# Supplementary Note: Sequential Redesign of a Three-Helix Minibinder

The target was a stress responsive A/B barrel domain protein from Bacteria (the sequence may be one domain of it).

Target sequence: MVEHIVLFEIKEDASNESVMSMLEGLRRLKGEIPEIVELAVGRNFSDRGKSFEYGLLVRFESPEALEAYRKHPAHQDVLDRLIKPVVSDVLAVDFEW

Starting binder sequence, 63 residues: MSKEEFREILRFMVSRFKEDLREAMENGGSPEAVMERFLQELLNFMAEYGEGMEEELREVMAE

Computed backbone of the complex, before any changes:
């Protein structure tokens, strides 16, 4: 199993609507990308500014499945159209278990 | 907090996550709920202590 973790810092000028569109786009990927075993989206309510406000956790069966996800057209569309316009910084890590 | 303390706490969080996830998958629980809880804990941990700790995060995850 592989856990793919992405933490997002949101741009100061991003609208609530654009953030919600990003989150919806991420959640829809589970139905569009067969390699996804499970997907969760989370948010931080405690502090703002220099911290990551949102996170994504995606489980795959293997590193090969994660690579297929990275290249999938649905993921590329969400990344380019919904994530990049909203996000100022990204921290991505993976672990295998 | 020191870098070693950061690593120690994060290792505990990851170890517990793996145990809880395996339990949920094997016993008909909710793997999604376990993932959501861990993600929330990680976001909170990084907000409190994560500044300057990206390398330490990557090291623990690569273990």
């Amino acid at each position: 199993m592989v856990e793919h973790i992405v933490l997002f810092e949101i741009k100061e000028d991003a609208s609530n609507e654009s953030v919600m569109s990003m989150l919806e786009g991420l959640r829809r990927l589970k139905g569009e990308i067969p390699e996804i075993v499970e997907l969760a989206v989370g948010r931080n309510f405690s502090d703002r500014g220099k911290s990551f406000e949102y996170g994504l956790l995606v489980r795959f069966e293997s590193p090969e499945a994660l690579e297929a996800y990275r290249k999938h057209p649905a993921h590329q569309d969400v990344l380019d159209r919904l994530i990049k316009p909203v996000v100022s910084d990204v921290l991505a890590v993976d672990f295998e278990w | 907090m020191s870098k070693e303390e950061f690593r120690e706490i994060l290792r505990f969080m990851v170890s517990r996550f793996k145990e809880d996830l395996r339990e949920a998958m094997e016993n008909g629980g909710s793997p999604e709920a376990v993932m959501e809880r861990f993600l929330q804990e990680l976001l909170n941990f990084m907000a409190e202590y994560g500044e300057g700790m990206e390398e330490e995060l990557r090291e623990v995850m690569a273990e």

Every structure and every binding outcome described here was computed; none was measured in the laboratory.

## 1. M25G with E54L

The first design made two replacements in the starting binder, M25G at the end of helix 1 and E54L in helix 3. Together they were predicted to be strongly harmful, and the starting binder remained the incumbent. Met25 had lain against target Trp97, and Glu54 against target Leu91. The model could not place the altered binder reliably, so its new contacts are unknown. Glycine has no side chain to cover a tryptophan, which may have contributed, but the two effects cannot be separated.

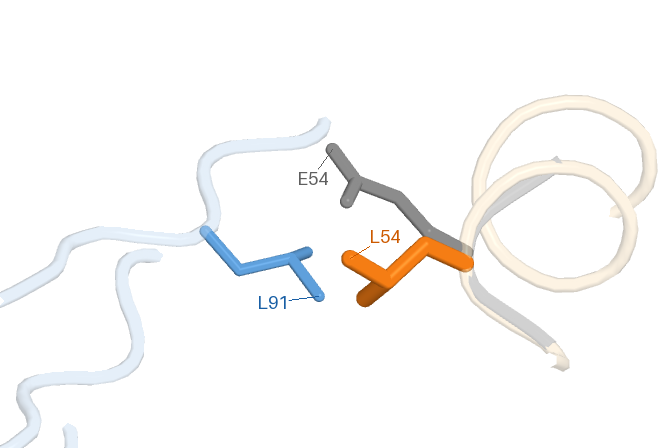
Close-up of E54L laid onto the earlier design's pose, with the old side chain in gray, the new one in orange and target Leu91 in blue. These views use one predicted model apiece and draw its polar contacts as dashes; the text counts only contacts that most of the models share.

## 2. M35T

This design carried a single replacement in helix 2 of the incumbent, M35T. It scored far below the incumbent and was set aside. Met35 had covered a broad patch of the target: Glu38, Leu39, Leu57, Val58 and Arg59. With threonine there, no trustworthy pose emerged. Threonine is shorter and more polar than methionine, so lost nonpolar contact is a plausible cause in this sequence background.

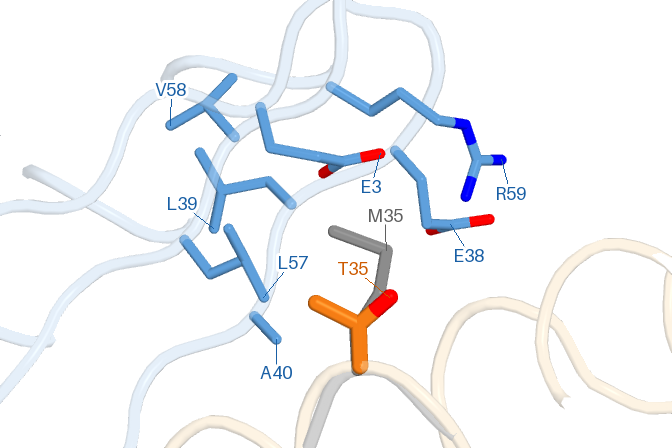
Close-up of M35T laid onto the earlier design's pose, with target Glu38, Leu39, Leu57, Val58 and Arg59 among the residues drawn.

## 3. L39M with N44T

Two helix 2 positions changed here, through L39M and N44T. The pair was computed to be highly unfavorable, and neither replacement was kept. In the incumbent, Leu39 sat against target Val41, Gly42, Gly55, Leu56 and Leu57, while the binder's Asn44 made only marginal contact with target Asn44 and Ser46. The new arrangement was too uncertain to read. Methionine is also nonpolar, so a difference in side-chain shape may matter at position 39, though N44T could share the blame.

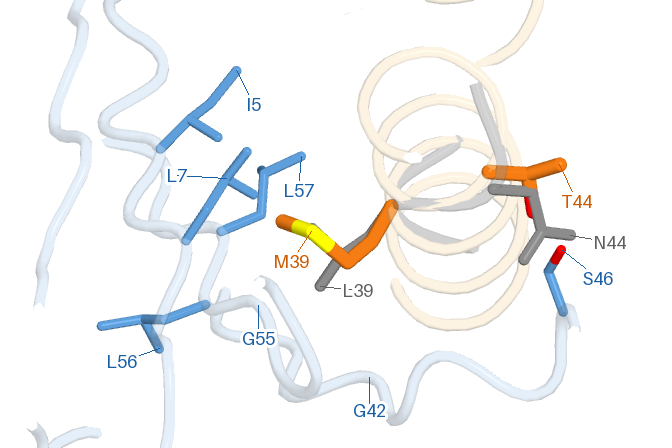
Close-up of L39M and N44T, with target Gly42, Ser46, Gly55, Leu56 and Leu57 among the residues drawn.

## 4. E32K with N44V

The next design combined E32K, near the start of helix 2, with N44V further along it. By the model, it was much less likely to bind, and the incumbent stood. Glu32 had rested against target Glu38, a residue of like charge, so lysine might have seemed the better match. Instead the binder was modelled in a different pose, in which neither new side chain kept a steady contact with the target. The contacts do not show which replacement, if either alone, caused the shift.

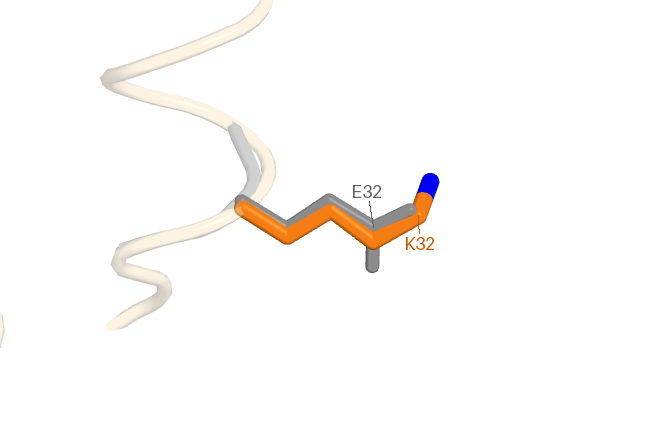
Close-up of E32K with the old binder laid onto the new pose, where no target residue is close enough to be drawn.

## 5. L39F with L42I

Helix 2 was altered again, with L39F and L42I. This design was predicted to be severely harmful and was not carried forward. Leu39 had the same strand contacts as before, from target Val41 to Leu57, and Leu42 touched target Ile5. No dependable pose was obtained for the pair. Phenylalanine is bulkier than leucine and may not fit the same space; isoleucine is a milder change, but its part cannot be isolated.

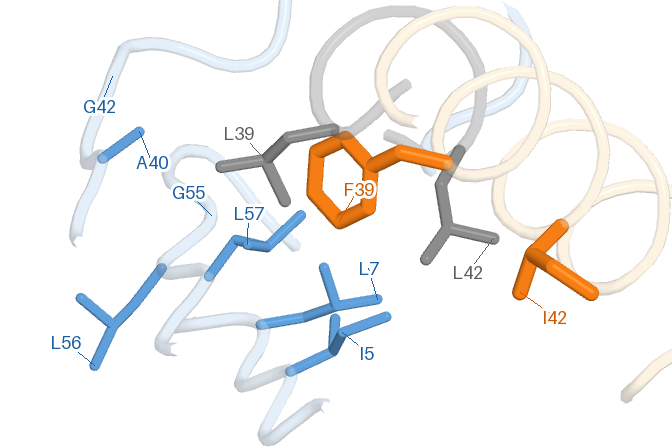
Close-up of L39F and L42I, with target Ile5, Gly42, Gly55, Leu56 and Leu57 among the residues drawn.

## 6. F17Y with L57M

This design paired F17Y in helix 1 with L57M in helix 3. It was predicted to be helpful, scoring plainly above the incumbent, and both replacements were carried forward. Phe17 had contacted target Glu3, Leu57 and Phe95. Tyr17 kept Glu3 and Phe95 and gained hydrogen bonds to Glu3 and Arg59. In helix 3, Leu57 had touched target Leu91 and Val93; Met57 touched Leu7 and Leu91. The tyrosine hydroxyl, which suits polar neighbors, may have helped, but the gain belongs to the pair.

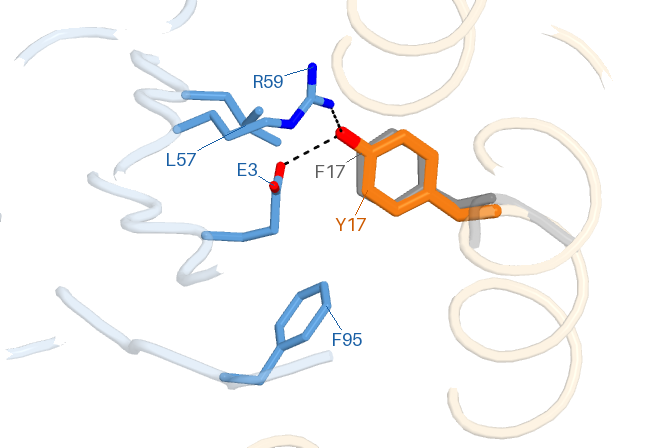
Close-up of F17Y, with target Glu3, Leu57, Arg59 and Phe95 drawn.

## 7. Y17Q with L43A

Starting from the new incumbent, this design made Y17Q in helix 1 and L43A in helix 2. It was computed to be very unfavorable, and Tyr17 and Leu43 were retained. Tyr17 had combined hydrogen bonds to target Glu3 and Arg59 with contact against Phe95. Leu43 had nestled among target Gly42, Arg43, Tyr54 and Gly55. The new pose was not credible enough to interpret. Glutamine lacks an aromatic ring and alanine is much smaller than leucine, so either loss could have weakened the predicted interface.

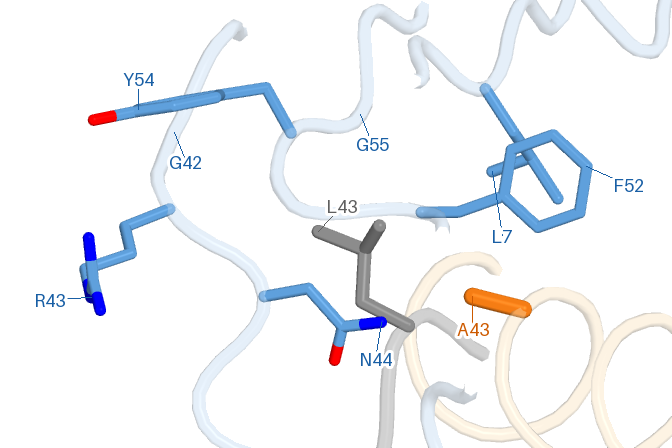
Close-up of L43A, with target Gly42, Arg43, Tyr54 and Gly55 among the residues drawn.

## 8. R22K

A single replacement in helix 1, R22K, exchanged one positively charged residue for another. It was predicted to be harmless, with essentially no change, and the incumbent kept Arg22. The arginine had been only loosely near target Trp97, whereas the lysine lay against it. Elsewhere, a salt bridge between binder Glu48 and target Arg48 disappeared, and several nonpolar contacts shifted. The preserved charge is consistent with the small effect.

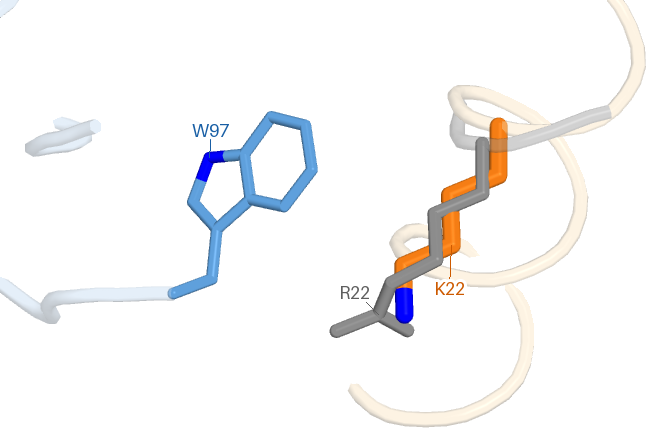
Close-up of R22K, with target Trp97 drawn.

## 9. M35N with M46H

Two methionines of helix 2 were replaced together, by M35N and M46H. The design scored far below the incumbent, which was left unchanged. Met35 had reached target Glu38, Leu39, Ala40, Leu57 and Val58; Asn35 retained only Leu57. Met46 had touched target Leu7, while His46 met Phe52 instead. Contacts from Val14 to Phe95 and from Leu39 to Ala40 were also lost. Asparagine's smaller, polar side chain probably covered less nonpolar surface, although M46H may have contributed.

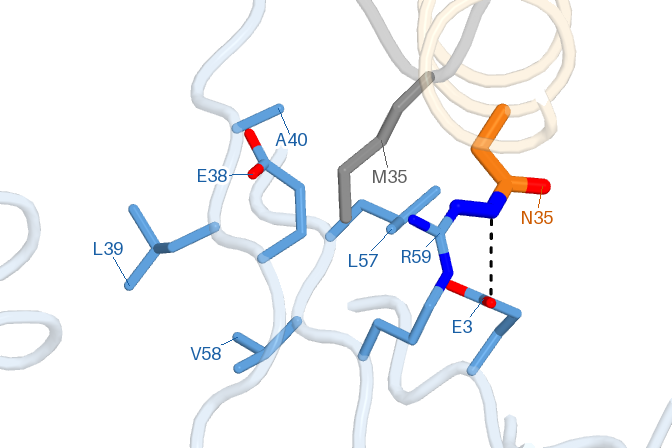
Close-up of M35N, with target Glu38, Leu39, Ala40, Leu57 and Val58 among the residues drawn.

## 10. P31S with M35T

Here P31S, at the start of helix 2, accompanied M35T. The design was more likely to bind, by the model, with a plain improvement, and both replacements entered the incumbent. Pro31 had scarcely met target Arg59; Ser31 formed a hydrogen bond to Glu38. Thr35 gave up most of methionine's contacts but kept Leu57 and gained a hydrogen bond to Arg59. New polar pairing may have offset the lost nonpolar contact. M35T had failed alone in the starting binder, but the background now also held Tyr17 and Met57, so P31S cannot be given sole credit for the difference.

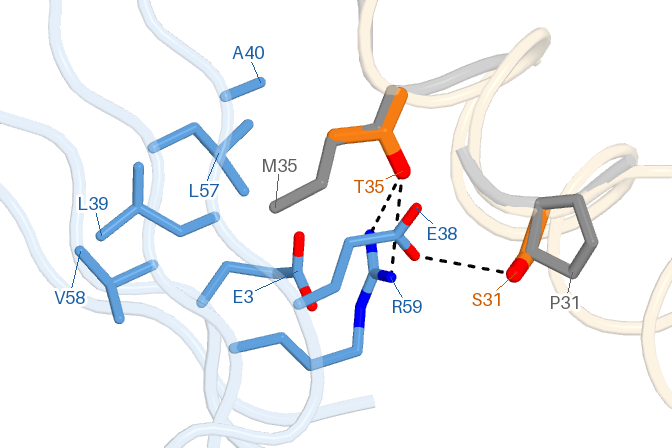
Close-up of M35T and P31S, with target Glu38, Leu57 and Arg59 among the residues drawn.

## 11. V14K

One helix 1 replacement, V14K, was made in this design. It was computed to be favorable, clearly ahead of the incumbent, and Lys14 was carried forward. Val14 had rested against target Phe95, and Lys14 did the same. Lysine's long hydrocarbon portion can cover an aromatic ring despite its charged end, which would explain why the contact survived. The listed contacts do not explain why the prediction improved.

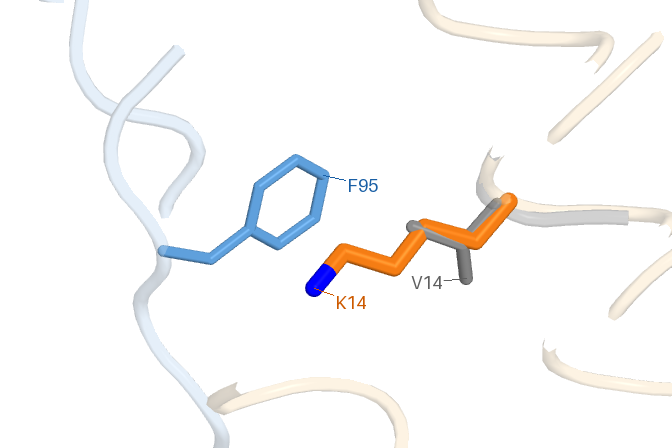
Close-up of V14K, with target Phe95 drawn.

## 12. L43N with E54L

This design joined L43N in helix 2 to E54L in helix 3. It was predicted to be strongly harmful, so Leu43 and Glu54 stayed. Leu43 had been in contact with target Leu7, Gly42, Arg43, Tyr54 and Gly55, and Glu54 with Leu91. No pose could be trusted for the altered binder. Placing polar asparagine where leucine had met nonpolar neighbors is a likely difficulty, but E54L was again tested only in company.

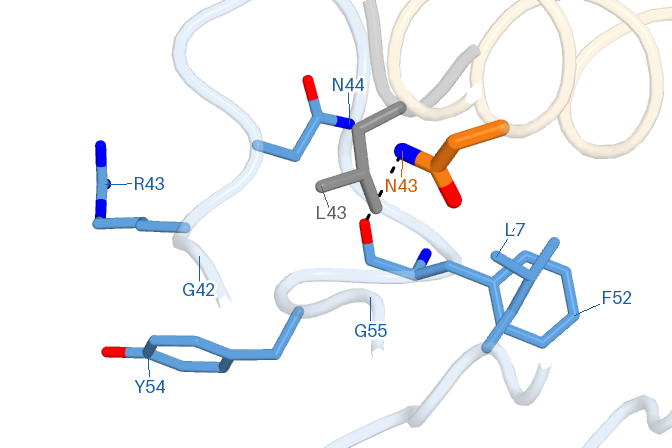
Close-up of L43N, with target Leu7, Gly42, Arg43, Tyr54 and Gly55 among the residues drawn.

## 13. Q40Y

In helix 2, Q40Y was tested alone. The outcome was neutral: it scored neither meaningfully above nor below the incumbent, which retained Gln40. The glutamine side chain had hydrogen-bonded to the backbone of target Arg43. Tyrosine gave that up and lay against target Phe45, a natural partner for an aromatic ring. One kind of contact may simply have compensated for the other.

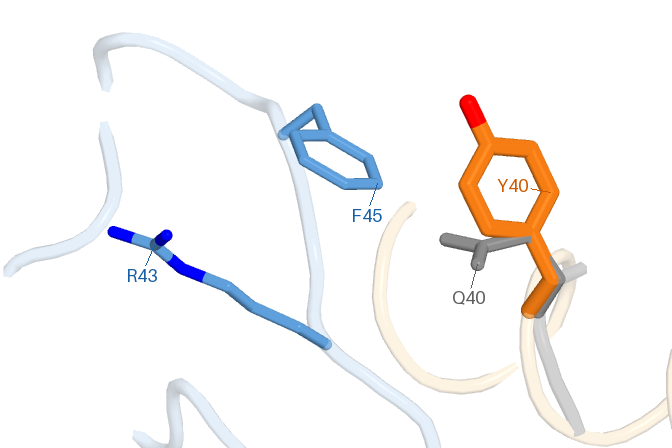
Close-up of Q40Y, with target Arg43 and Phe45 drawn.

## 14. E48G

Another lone replacement, E48G, fell near the end of helix 2. It was predicted to be harmless, leaving the score about level, and Glu48 remained in the incumbent. Glu48 had made only slight contact with target Arg48, and Gly48 made none that lasted. Although the charges are opposite, so weak a contact probably contributed little.

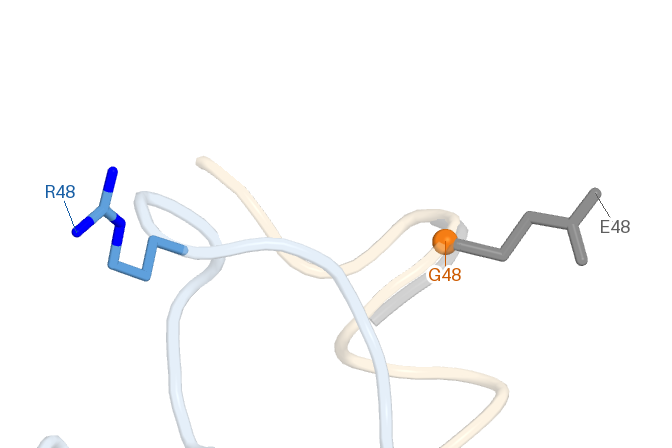
Close-up of E48G, with target Arg48 drawn.

## 15. E32Y with L39Q

Both replacements here, E32Y and L39Q, lay in helix 2. The design was much less likely to bind, by the model, and neither was adopted. Glu32 had touched target Glu38 despite their like charge, while Leu39 had spanned Ala40, Val41, Gly42, Gly55, Leu56 and Leu57. The model offered no firm pose for the new side chains. Polar glutamine is a poor substitute for leucine on a largely nonpolar surface, a probable but unisolated cause.

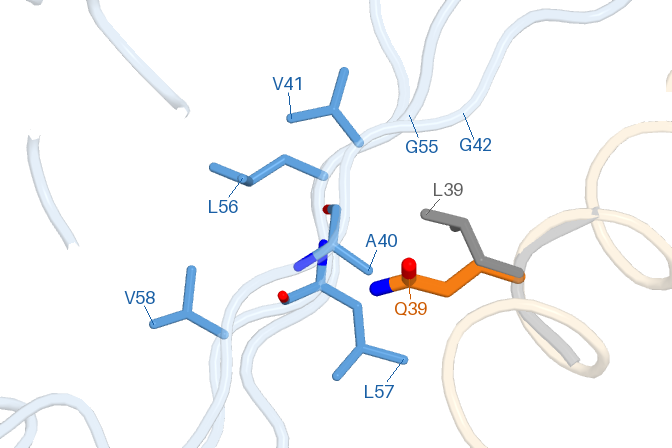
Close-up of L39Q laid onto the earlier design's pose, with target Ala40, Val41, Gly42, Gly55, Leu56 and Leu57 among the residues drawn.

## 16. K18Q with F38L

The last design combined K18Q in helix 1 with F38L in helix 2. It was computed to be highly unfavorable, and the incumbent was unchanged. Lys18 had contacted target Phe95 and Trp97, and Gln18 still did. Phe38 had only grazed Ile5 and Leu57, whereas Leu38 settled against Leu57, and Met46 gained Leu7. These contacts do not account for the large drop.

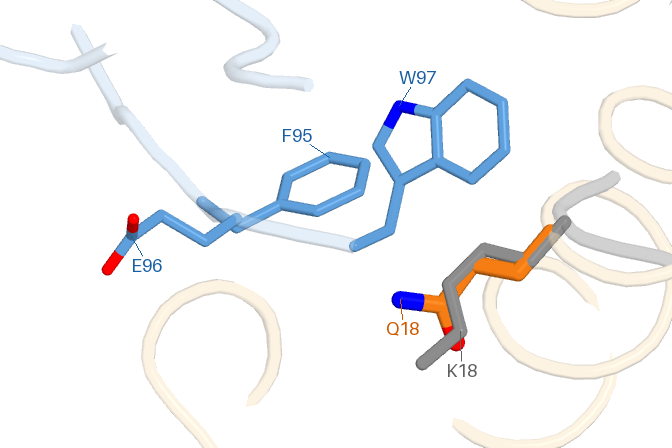
Close-up of K18Q, with target Phe95 and Trp97 among the residues drawn.

## Overall best design

The best design was the V14K design, which also carried F17Y, P31S, M35T and L57M. It was predicted to bind far better than the starting binder, through a confidently modelled interface.

Final binder sequence: MSKEEFREILRFMKSRYKEDLREAMENGGSSEAVTERFLQELLNFMAEYGEGMEEEMREVMAE

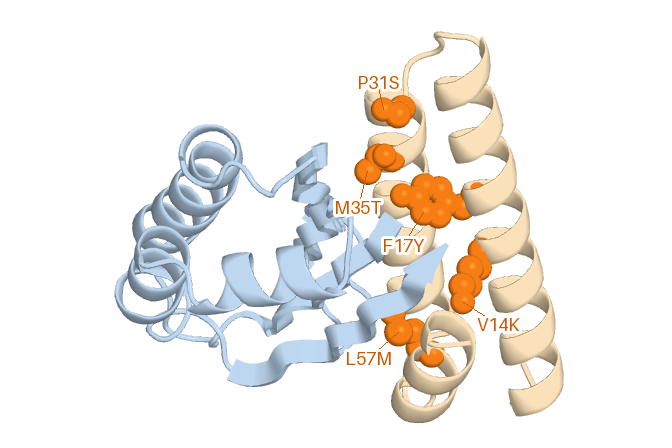
The whole final complex, with the target in pale blue, the binder in pale orange and the side chains that differ from the start as orange spheres.

## What this target wants from a binder

The predictions favor a nonpolar center flanked by selected polar contacts. In helix 2, Leu39 and Leu43 faced the strands around target Gly42 and Gly55. Methionine, phenylalanine and glutamine at 39, and alanine and asparagine at 43, all appeared in failed designs. Each had a companion replacement, so the case for leucine is consistent rather than proven.

On helix 1, the predictions favor tyrosine at 17, able to meet Phe95 as well as Glu3 and Arg59, and lysine at 14, the one gain isolated by a single replacement. Keeping Lys18 and Met25 near Phe95 and Trp97 is prudent, though their replacements were tested only in pairs. In helix 3, methionine at 57 and glutamate at 54 are likewise reasonable but unisolated choices.

Position 35 depends on context: threonine failed in the starting binder and succeeded later beside Ser31, while asparagine failed alongside M46H. Glu32 is best left alone, since neither lysine nor tyrosine fared well there, again in pairs. Positions 22, 40 and 48 tolerated the single replacements tried. What to avoid, on this evidence, is trimming or polarizing the leucine center, or assuming that a retained contact guarantees a good prediction.